# Editing an antibody Fv against a Rhodococcus DUF4440 protein

The target, a DUF4440 domain-containing protein from an unclassified Rhodococcus (possibly one domain of it): MAIEHVIGLEKALLDPATRSSQTELDRLLDPSFEEIGASGRLWTRREMIAALIDAPESEPIKSANFNGRRIADDIVHVTYETWHEDRHARRSSWWRRVDAGWTLLFHQGTPIQAVARKRSADIKTALPR

The starting Fv: VH: QVQLQQSGADLVRPGASVKLSCTASGFTFTKYLMHWVKQRPEQGLEWIGRINPKTGAAKYAPKFQDKATLTADTSSNTAYLQLSSLTSEDTAVYYCGRIGEDDSWGQGTTLTVSS VL: DIVMTQSQKLMSTSVGDRVSITCKASQIVFQFVAWYQQKPGQSPKPLIYLASKRYTGVPDRFTGSGSGTDFTLTINNVQSDDLADYFCLQDFKSPYTFGAGTKLELK

A model of the two together, with the target as the first chain:
């Protein structure tokens, strides 16, 4: 099903191998991709790819509680949670159908309480996740 | 058919080094972290560390930081665990595996360190 | 390091019984606990991930529950093939740590 497939793609973007691969990021990120990070920063596609490729090795991103729904013929909305280096966030992603596949159009992360108390201005995931 | 094929049993002397192998098939080797686990009958299962085969970056449990070295060869889809300065405490079964939602384990390699 | 404690080292049961094996984490690990089955001479076989989700091919008589620090693997209608060692693992924070195991045997 499209929903299960798109959730699989969202999970792939959390994998260290994908996040360090220009080729995979080019395949999965829509040409118009933007992200609002947990800090409130707006990231363009170019900025996000550069940050991910240049990022130092870090702990794997833990994720759970995925839910997906078809909003339109060509749009799937995915929500989930992540835990990474003491940061806990809720995530929202919009995927758009292109040709025979799907690309991530937009992502927003929202910190859950404890992270906000320590770094209210700059939960820099260096990471769209 | 995800498969992790580990090297055969080995008998080595104290003070030597050994390099154990784990060859992957049925999945994209560079897409998953490869974990290593030590098992002794009375000590249970101990996580040694993990390696990112794409980048070669490794993370170790503190207990194994000076004992183990993890490497990966993407041309042969093979991960390696090197153990140095072997003692009788290194006698164990060693597993490679993926941990998490896509969990899979090799068959294990028995290492015996004996004079 | 997060310590995973399985308070029962050995549990005796009969075929058809319901058995619950517990695992307690020394710190919150949310739902990031897995359960493994191991028989002599074999590698660990995955049963449960994310505290409660069964891996493909695992019978539905195996159920996992819990979150935070307290986790349970329940085996309903125990079969003779279920006699094995059972381990929990937290995979939330490095270093990943295993419980010491619970051996399930026939009365």

The site combined helical target residues such as Lys11, Pro16, Ala17 and Ser20, a loop from Glu57 to Pro60, and strands carrying Lys62, Ser63, Ala64 and Trp83. VH faced the helical side and the loop, while VL covered the strands and also reached target Glu59.

Every structure and effect described here was computed, not measured. Residues are numbered sequentially along each chain. Each design was built on the baseline, meaning the best design up to that point.

## VL Phe30Leu/Phe92Pro/Tyr96Trp

When VL Phe30Leu/Phe92Pro/Tyr96Trp was introduced, the predicted complex was far weaker. Both phenylalanines had rested against target Trp83, while Tyr96 only grazed target Pro60 and Lys62. The variant could not be placed reliably on the target. Stripping the rings from around the tryptophan was a plausible cause, but no single edit could be blamed.

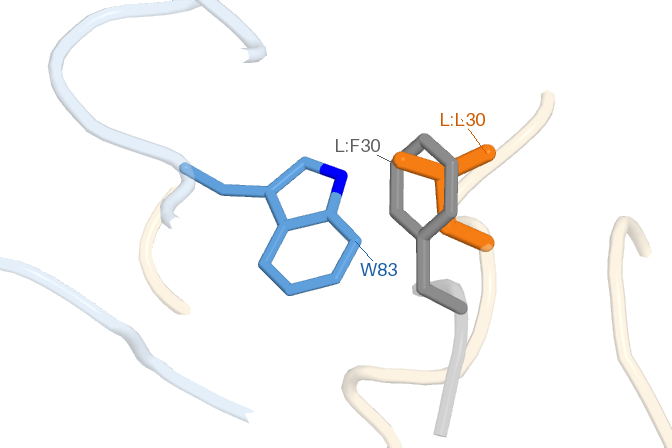
VL Phe30Leu beside target Trp83, with the old side chain gray, the new one orange and the target blue. The close-ups each come from a single predicted structure, whose polar contacts are dashed; the discussion ignores those that don't recur across predictions.

## VL Phe30Leu

Against the baseline, VL Phe30Leu alone lost heavily on predicted affinity. Leucine in CDR-L1 still touched target Trp83, but VH Arg50 lost its salt bridge to target Glu59 and its packing on Pro60. A branched side chain may have supported the flat indole less well than a ring, letting the Fv shift.

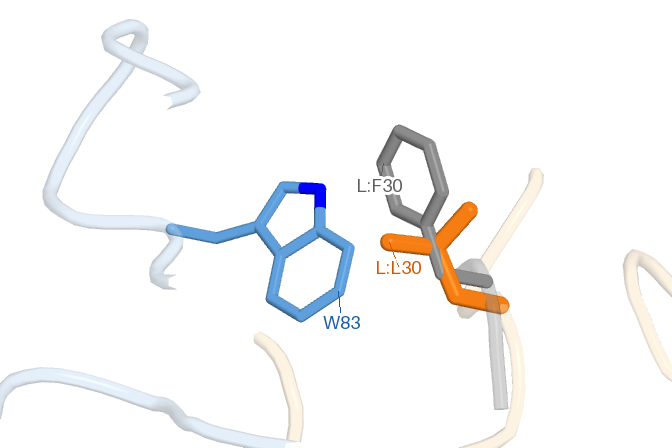
VL Phe30Leu next to target Trp83.

## VL Phe32Leu/Leu50Val

If VL Phe32Leu/Leu50Val were made, binding would probably be severely compromised. Phe32 in CDR-L1 had lain across target Lys62, Ser63 and Trp83, whereas Leu50 in CDR-L2 only brushed Ser63 and Ala64. No dependable binding geometry emerged. The better-connected Phe32 was the likelier loss, although the edits were not separated.

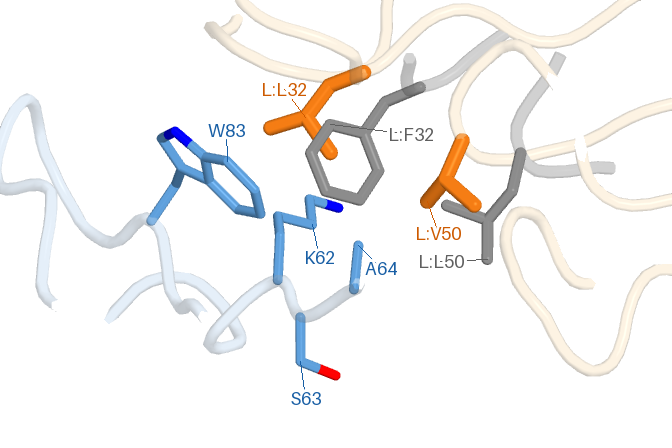
VL Phe32Leu/Leu50Val with target Lys62, Ser63, Ala64 and Trp83.

## VL Phe30Tyr/Gln31Arg/Asp91Glu

VL Phe30Tyr/Gln31Arg/Asp91Glu seemed to diminish predicted affinity. Tyr30 stayed against target Trp83, but Arg31 gave up the glutamine's packing on target Ala64 and hydrogen bond to Asn65. Glu91 kept the backbone hydrogen bond to target Lys62 and lost the salt bridge, perhaps because the longer side chain misplaced its charge. VL Tyr96 gained a hydrogen bond to that lysine, and VH Arg50 came off target Pro60.

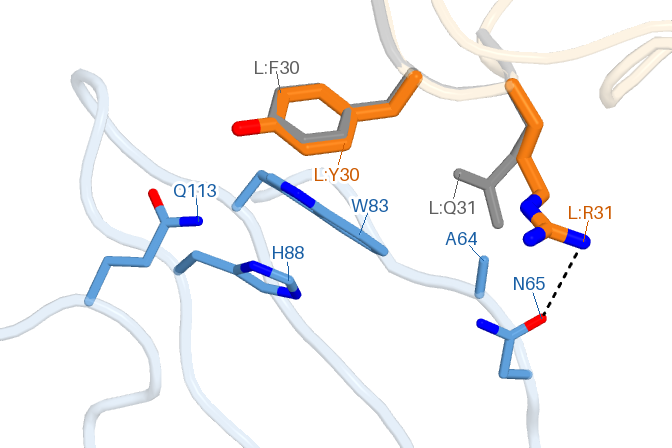
VL Gln31Arg and Phe30Tyr near target Ala64, Asn65 and Trp83.

## VL Asp91Leu

It would seem that VL Asp91Leu left predicted affinity lower. Leucine is about the size of aspartate but has no charge, and both the salt bridge and the backbone hydrogen bond from this CDR-L3 position to target Lys62 disappeared. VL Tyr96 again bonded to the lysine, while VL Ser94 let go of target Glu59 and VH Arg50 of Pro60. Together with the glutamate design, this suggested a need for a short acid.

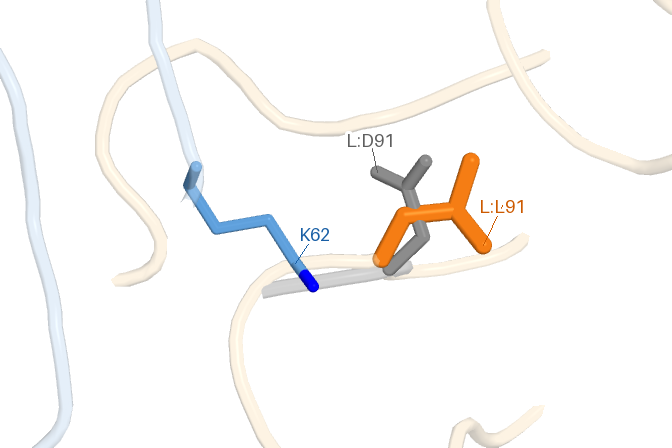
VL Asp91Leu beside target Lys62.

## VL Phe30Asp/Leu50Glu

The thing to know about VL Phe30Asp/Leu50Glu is that it greatly weakened the modelled interaction. Asp30 touched target Trp83 and even added a hydrogen bond to it, while Glu50 skimmed target Ser63 and Ala64 as leucine had. The contacts alone did not explain the drop. Placing acids against uncharged surface may have cost more in lost hydration than the new bond returned.

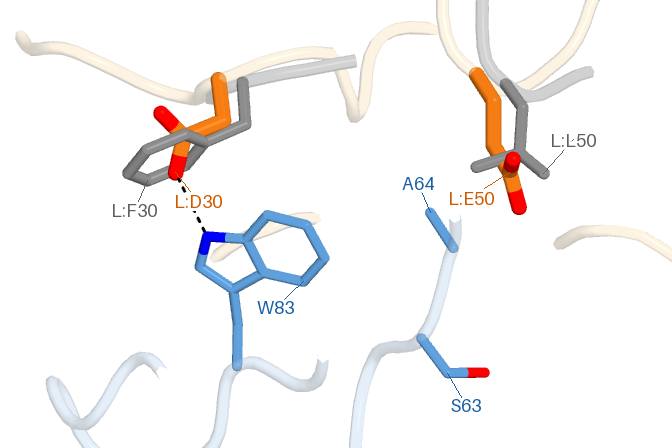
VL Phe30Asp/Leu50Glu with target Ser63, Ala64 and Trp83.

## VH Thr30Met/Thr55Arg and VL Phe32Asp

With VH Thr30Met/Thr55Arg and VL Phe32Asp introduced, the predicted complex was much weaker. The threonines had been marginal, Thr30 near target Ala17 and Thr55 near Ser20 and Glu57. Aspartate removed the VL ring spanning target Lys62, Ser63 and Trp83, and the Fv found no convincing placement. Suspicion again fell on VL position 32, though the longer VH side chains could have contributed.

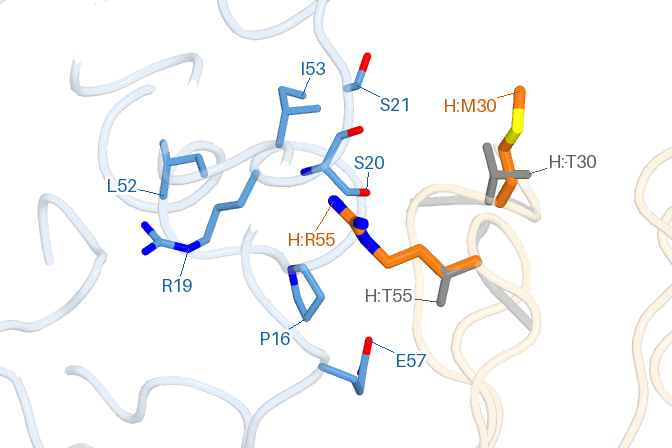
VH Thr55Arg and Thr30Met, laid onto the baseline pose, near target Pro16, Arg19, Ser20 and Glu57.

## VH Lys54Thr

Against the baseline, VH Lys54Thr won on predicted affinity. Lysine in CDR-H2 had grazed target Ala17, Ser20 and Ser21, and threonine grazed only Ala17 and Ser20, so no new contact accounted for the gain. A short, neutral side chain may have suited these small residues better than a flexible charge with no partner. This design became the baseline.

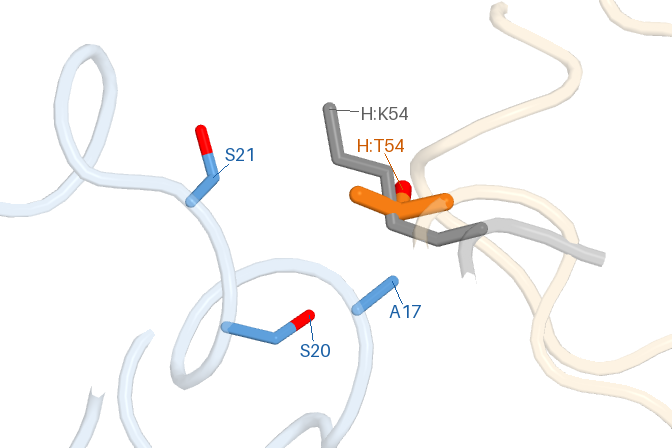
VH Lys54Thr near target Ala17, Ser20 and Ser21.

## VH Ala57Gly and VL Gln31Met

If VH Ala57Gly and VL Gln31Met were made, binding would probably be about unchanged. Glycine gave up alanine's packing on target Glu57, while methionine kept target Ala64 and also reached Trp83. VH Arg50 left target Pro60 but gained a salt bridge to Glu57 and a hydrogen bond to the Ser58 backbone, and VH Thr55 bonded to target Glu57. Gains and losses may have cancelled, and neither edit was kept.

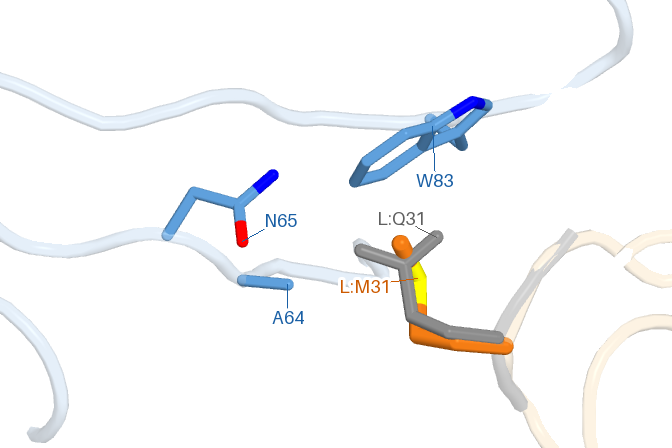
VL Gln31Met with target Ala64, Asn65 and Trp83.

## VL Phe30Lys/Lys93His

VL Phe30Lys/Lys93His appeared to reduce predicted affinity. Lys30 still lay against target Trp83, and position 93 had no lasting contact with either side chain. VL Gln31 came off target Ala64, while VH Asn52 gained a hydrogen bond to target Ser20 and VH Glu101 added packing on target Lys11. The result fitted a preference for a ring at VL position 30, without isolating it.

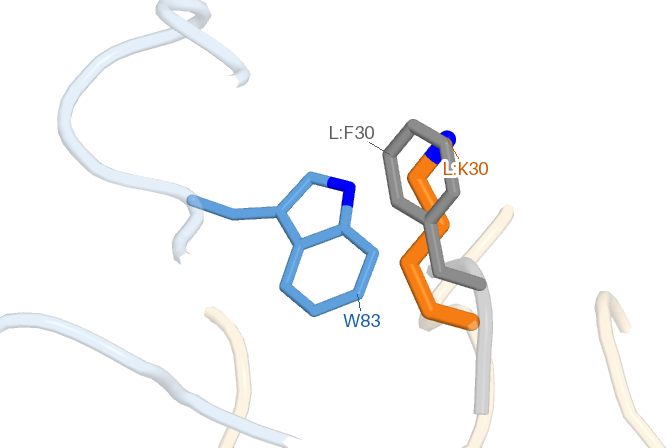
VL Phe30Lys against target Trp83.

## VH Lys59Tyr and VL Phe30Tyr

It would seem that VH Lys59Tyr with VL Phe30Tyr left predicted affinity higher. VH Tyr59 gave up the lysine's salt bridge to target Glu59 and made no stable contact, while VL Tyr30 preserved the ring against target Trp83. VL Ser94 gained a backbone hydrogen bond to target Glu59, and VH Asn52 settled against target Glu57.

The lysine's bridge was apparently dispensable, perhaps because VH Arg50 also served that glutamate. Tyr30 had already appeared in a losing combination, and neither edit could take the credit alone. Both entered the baseline.

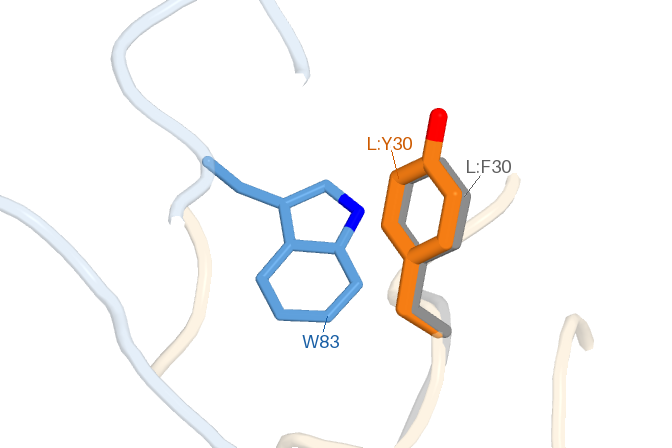
VL Phe30Tyr against target Trp83.

## VH Leu33Tyr and VL Gln31Met/Phe32His

The main point about VH Leu33Tyr with VL Gln31Met/Phe32His is that it sharply weakened the modelled interaction. VH Leu33 had sat on target Pro16, VL Gln31 on target Ala64 and Trp83, and VL Phe32 across target Lys62, Ser63 and Trp83. The variant's position on the target was too uncertain to interpret. Met31 had been tolerated earlier, which pointed toward the other two edits.

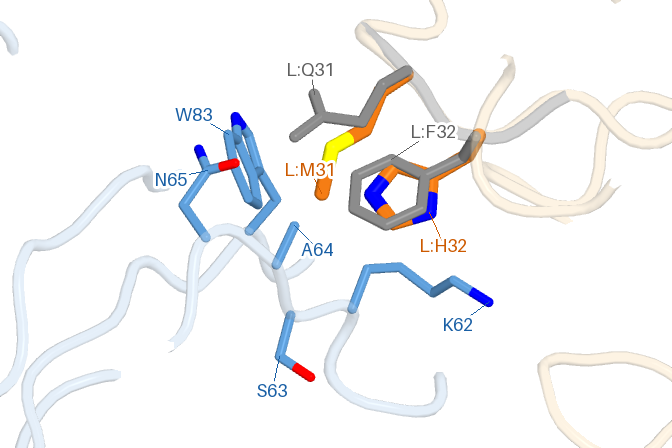
VL Phe32His and Gln31Met, laid onto the baseline pose, with target Lys62, Ser63, Ala64, Asn65 and Trp83.

## VH Leu33Phe and VL Phe92Met/Ser94Thr

When VH Leu33Phe and VL Phe92Met/Ser94Thr were introduced, the predicted complex was far weaker. The edited positions looked well engaged: Phe33 touched target Pro60 as well as Pro16, Met92 stayed on target Trp83, and Thr94 kept the hydrogen bonds to target Glu59. However, VH Arg50 lost its bridge to target Glu59, and VH Asn52 lost hold of target Glu57. A ring at VH position 33 may have crowded the acidic loop, though the VL edits could share the blame.

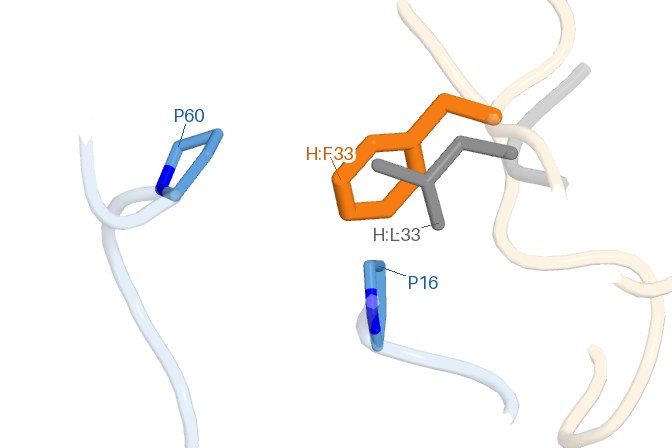
VH Leu33Phe with target Pro16 and Pro60.

## VL Phe32His

Against the baseline, VL Phe32His alone lost heavily on predicted affinity. With the phenyl ring gone from target Lys62, Ser63 and Trp83, no credible complex was obtained. Histidine is aromatic but smaller and more polar, so this spot seemed to need a broad nonpolar face. That reading also fitted the leucine and aspartate designs.

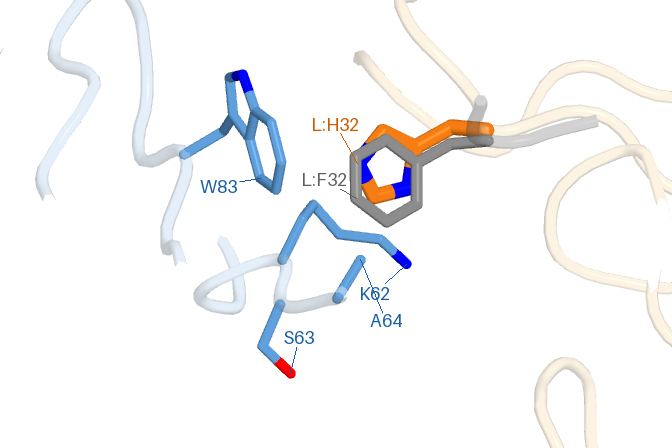
VL Phe32His, laid onto the baseline pose, with target Lys62, Ser63, Ala64 and Trp83.

## VH Asp102Tyr

If VH Asp102Tyr were made, binding would probably be essentially untouched. Neither side chain at this CDR-H3 position held on to the target, so the ring presumably had nothing to pack against. VH Thr54 moved against target Ser20 without evident benefit, and the baseline stood.

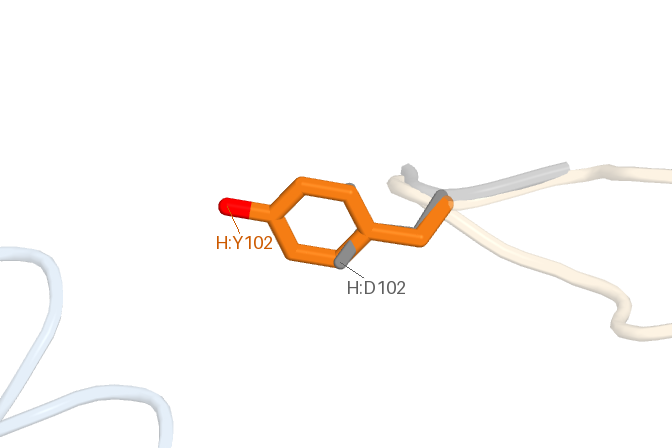
VH Asp102Tyr, with no target residue close enough to draw.

## VH Asp102Leu

VH Asp102Leu seemed to leave predicted affinity intact. Leucine made no lasting target contact either. Acidic, aromatic and aliphatic side chains fared alike, as expected of a position outside the interface, and Asp102 was retained.

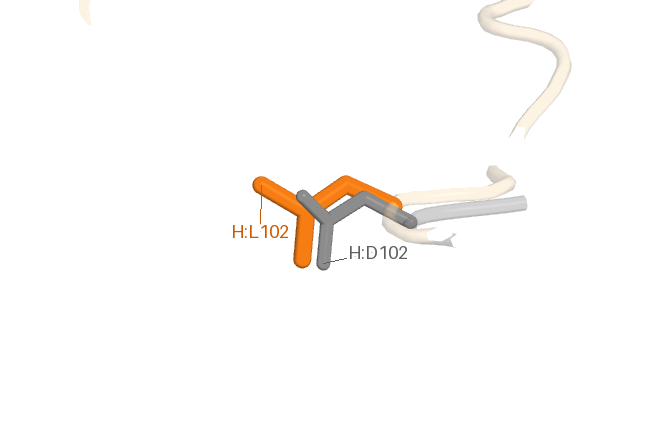
VH Asp102Leu, with no target residue within drawing range.

## VH Tyr32His/Thr55Asn and VL Phe92Tyr

It would seem that VH Tyr32His/Thr55Asn with VL Phe92Tyr raised predicted affinity. VL Tyr92 exchanged packing on target Trp83 for packing on Lys62 and a hydrogen bond to Asp86, a bond that phenylalanine's ring could not offer. VH His32 grazed target Asp15 as well as Ala17, while VH Asn55 gave up threonine's hydrogen bond to target Glu57 and only brushed Ser20.

VH Arg50 gained a salt bridge to target Glu57 as VH Asn52 left it, and VL Gln31 came off target Ala64. VH Lys31 paired with target Glu24, though close to the like charge of Arg27. The new polar contacts may have outweighed the losses, but no edit was isolated. All three were carried forward.

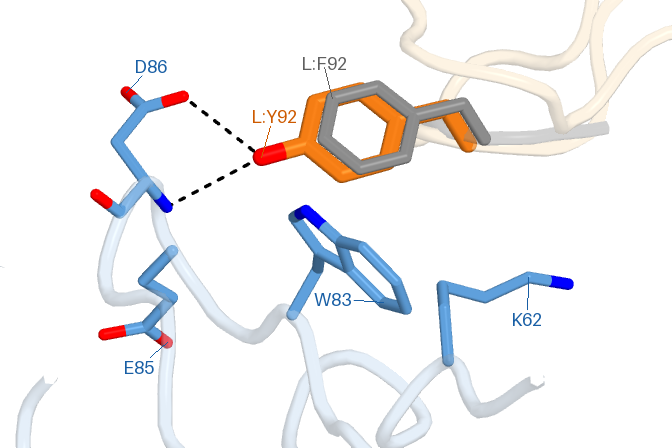
VL Phe92Tyr among target Lys62, Trp83, Glu85 and Asp86.

## The resulting Fv and what the target wants

The best design overall carried VH Tyr32His/Lys54Thr/Thr55Asn/Lys59Tyr and VL Phe30Tyr/Phe92Tyr. It was predicted to bind far better than the start, with a confidently modelled interface.

Its sequence: VH: QVQLQQSGADLVRPGASVKLSCTASGFTFTKHLMHWVKQRPEQGLEWIGRINPTNGAAYYAPKFQDKATLTADTSSNTAYLQLSSLTSEDTAVYYCGRIGEDDSWGQGTTLTVSS VL: DIVMTQSQKLMSTSVGDRVSITCKASQIVYQFVAWYQQKPGQSPKPLIYLASKRYTGVPDRFTGSGSGTDFTLTINNVQSDDLADYFCLQDYKSPYTFGAGTKLELK

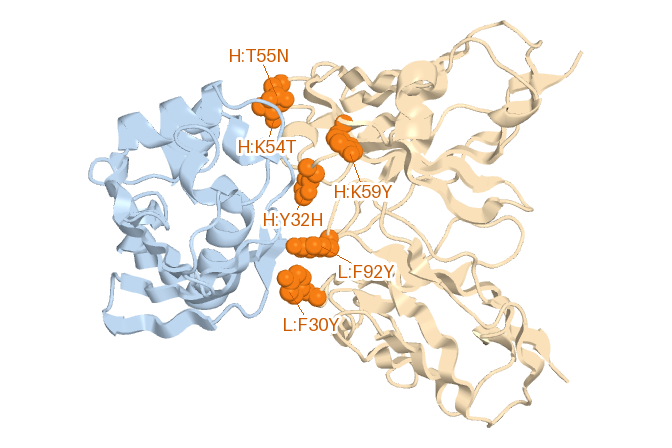
The whole final complex, with the target pale blue, the binder pale orange and side chains differing from the start as orange spheres.

On the target's strands, the predictions favored aromatic cover for Trp83 and a short acid for Lys62. That meant phenylalanine at VL 32, phenylalanine or tyrosine at VL 30, and aspartate at VL 91. Tyrosine at VL 92, reaching target Asp86, was favored as part of a combination.

At the acidic loop, the best model used VH Arg50 to bridge target Glu57 and Glu59, with VL Ser94 hydrogen bonding to Glu59. On the helical side, the predictions favored compact residues: VH Leu33 on target Pro16, and VH Asn52 and Thr54 along target Pro16 to Ser21, where both ended up bonded to the backbone. VH Glu101 paired with target Lys11 and VH Lys31 with target Glu24, but neither position was varied.

The predictions argued against non-aromatic residues at VL 30, replacing VL Phe32, and removing or lengthening the acid at VL 91. More tentatively, they disfavored rings at VH 33, and they showed nothing gained from hydrophobic residues at VH 102.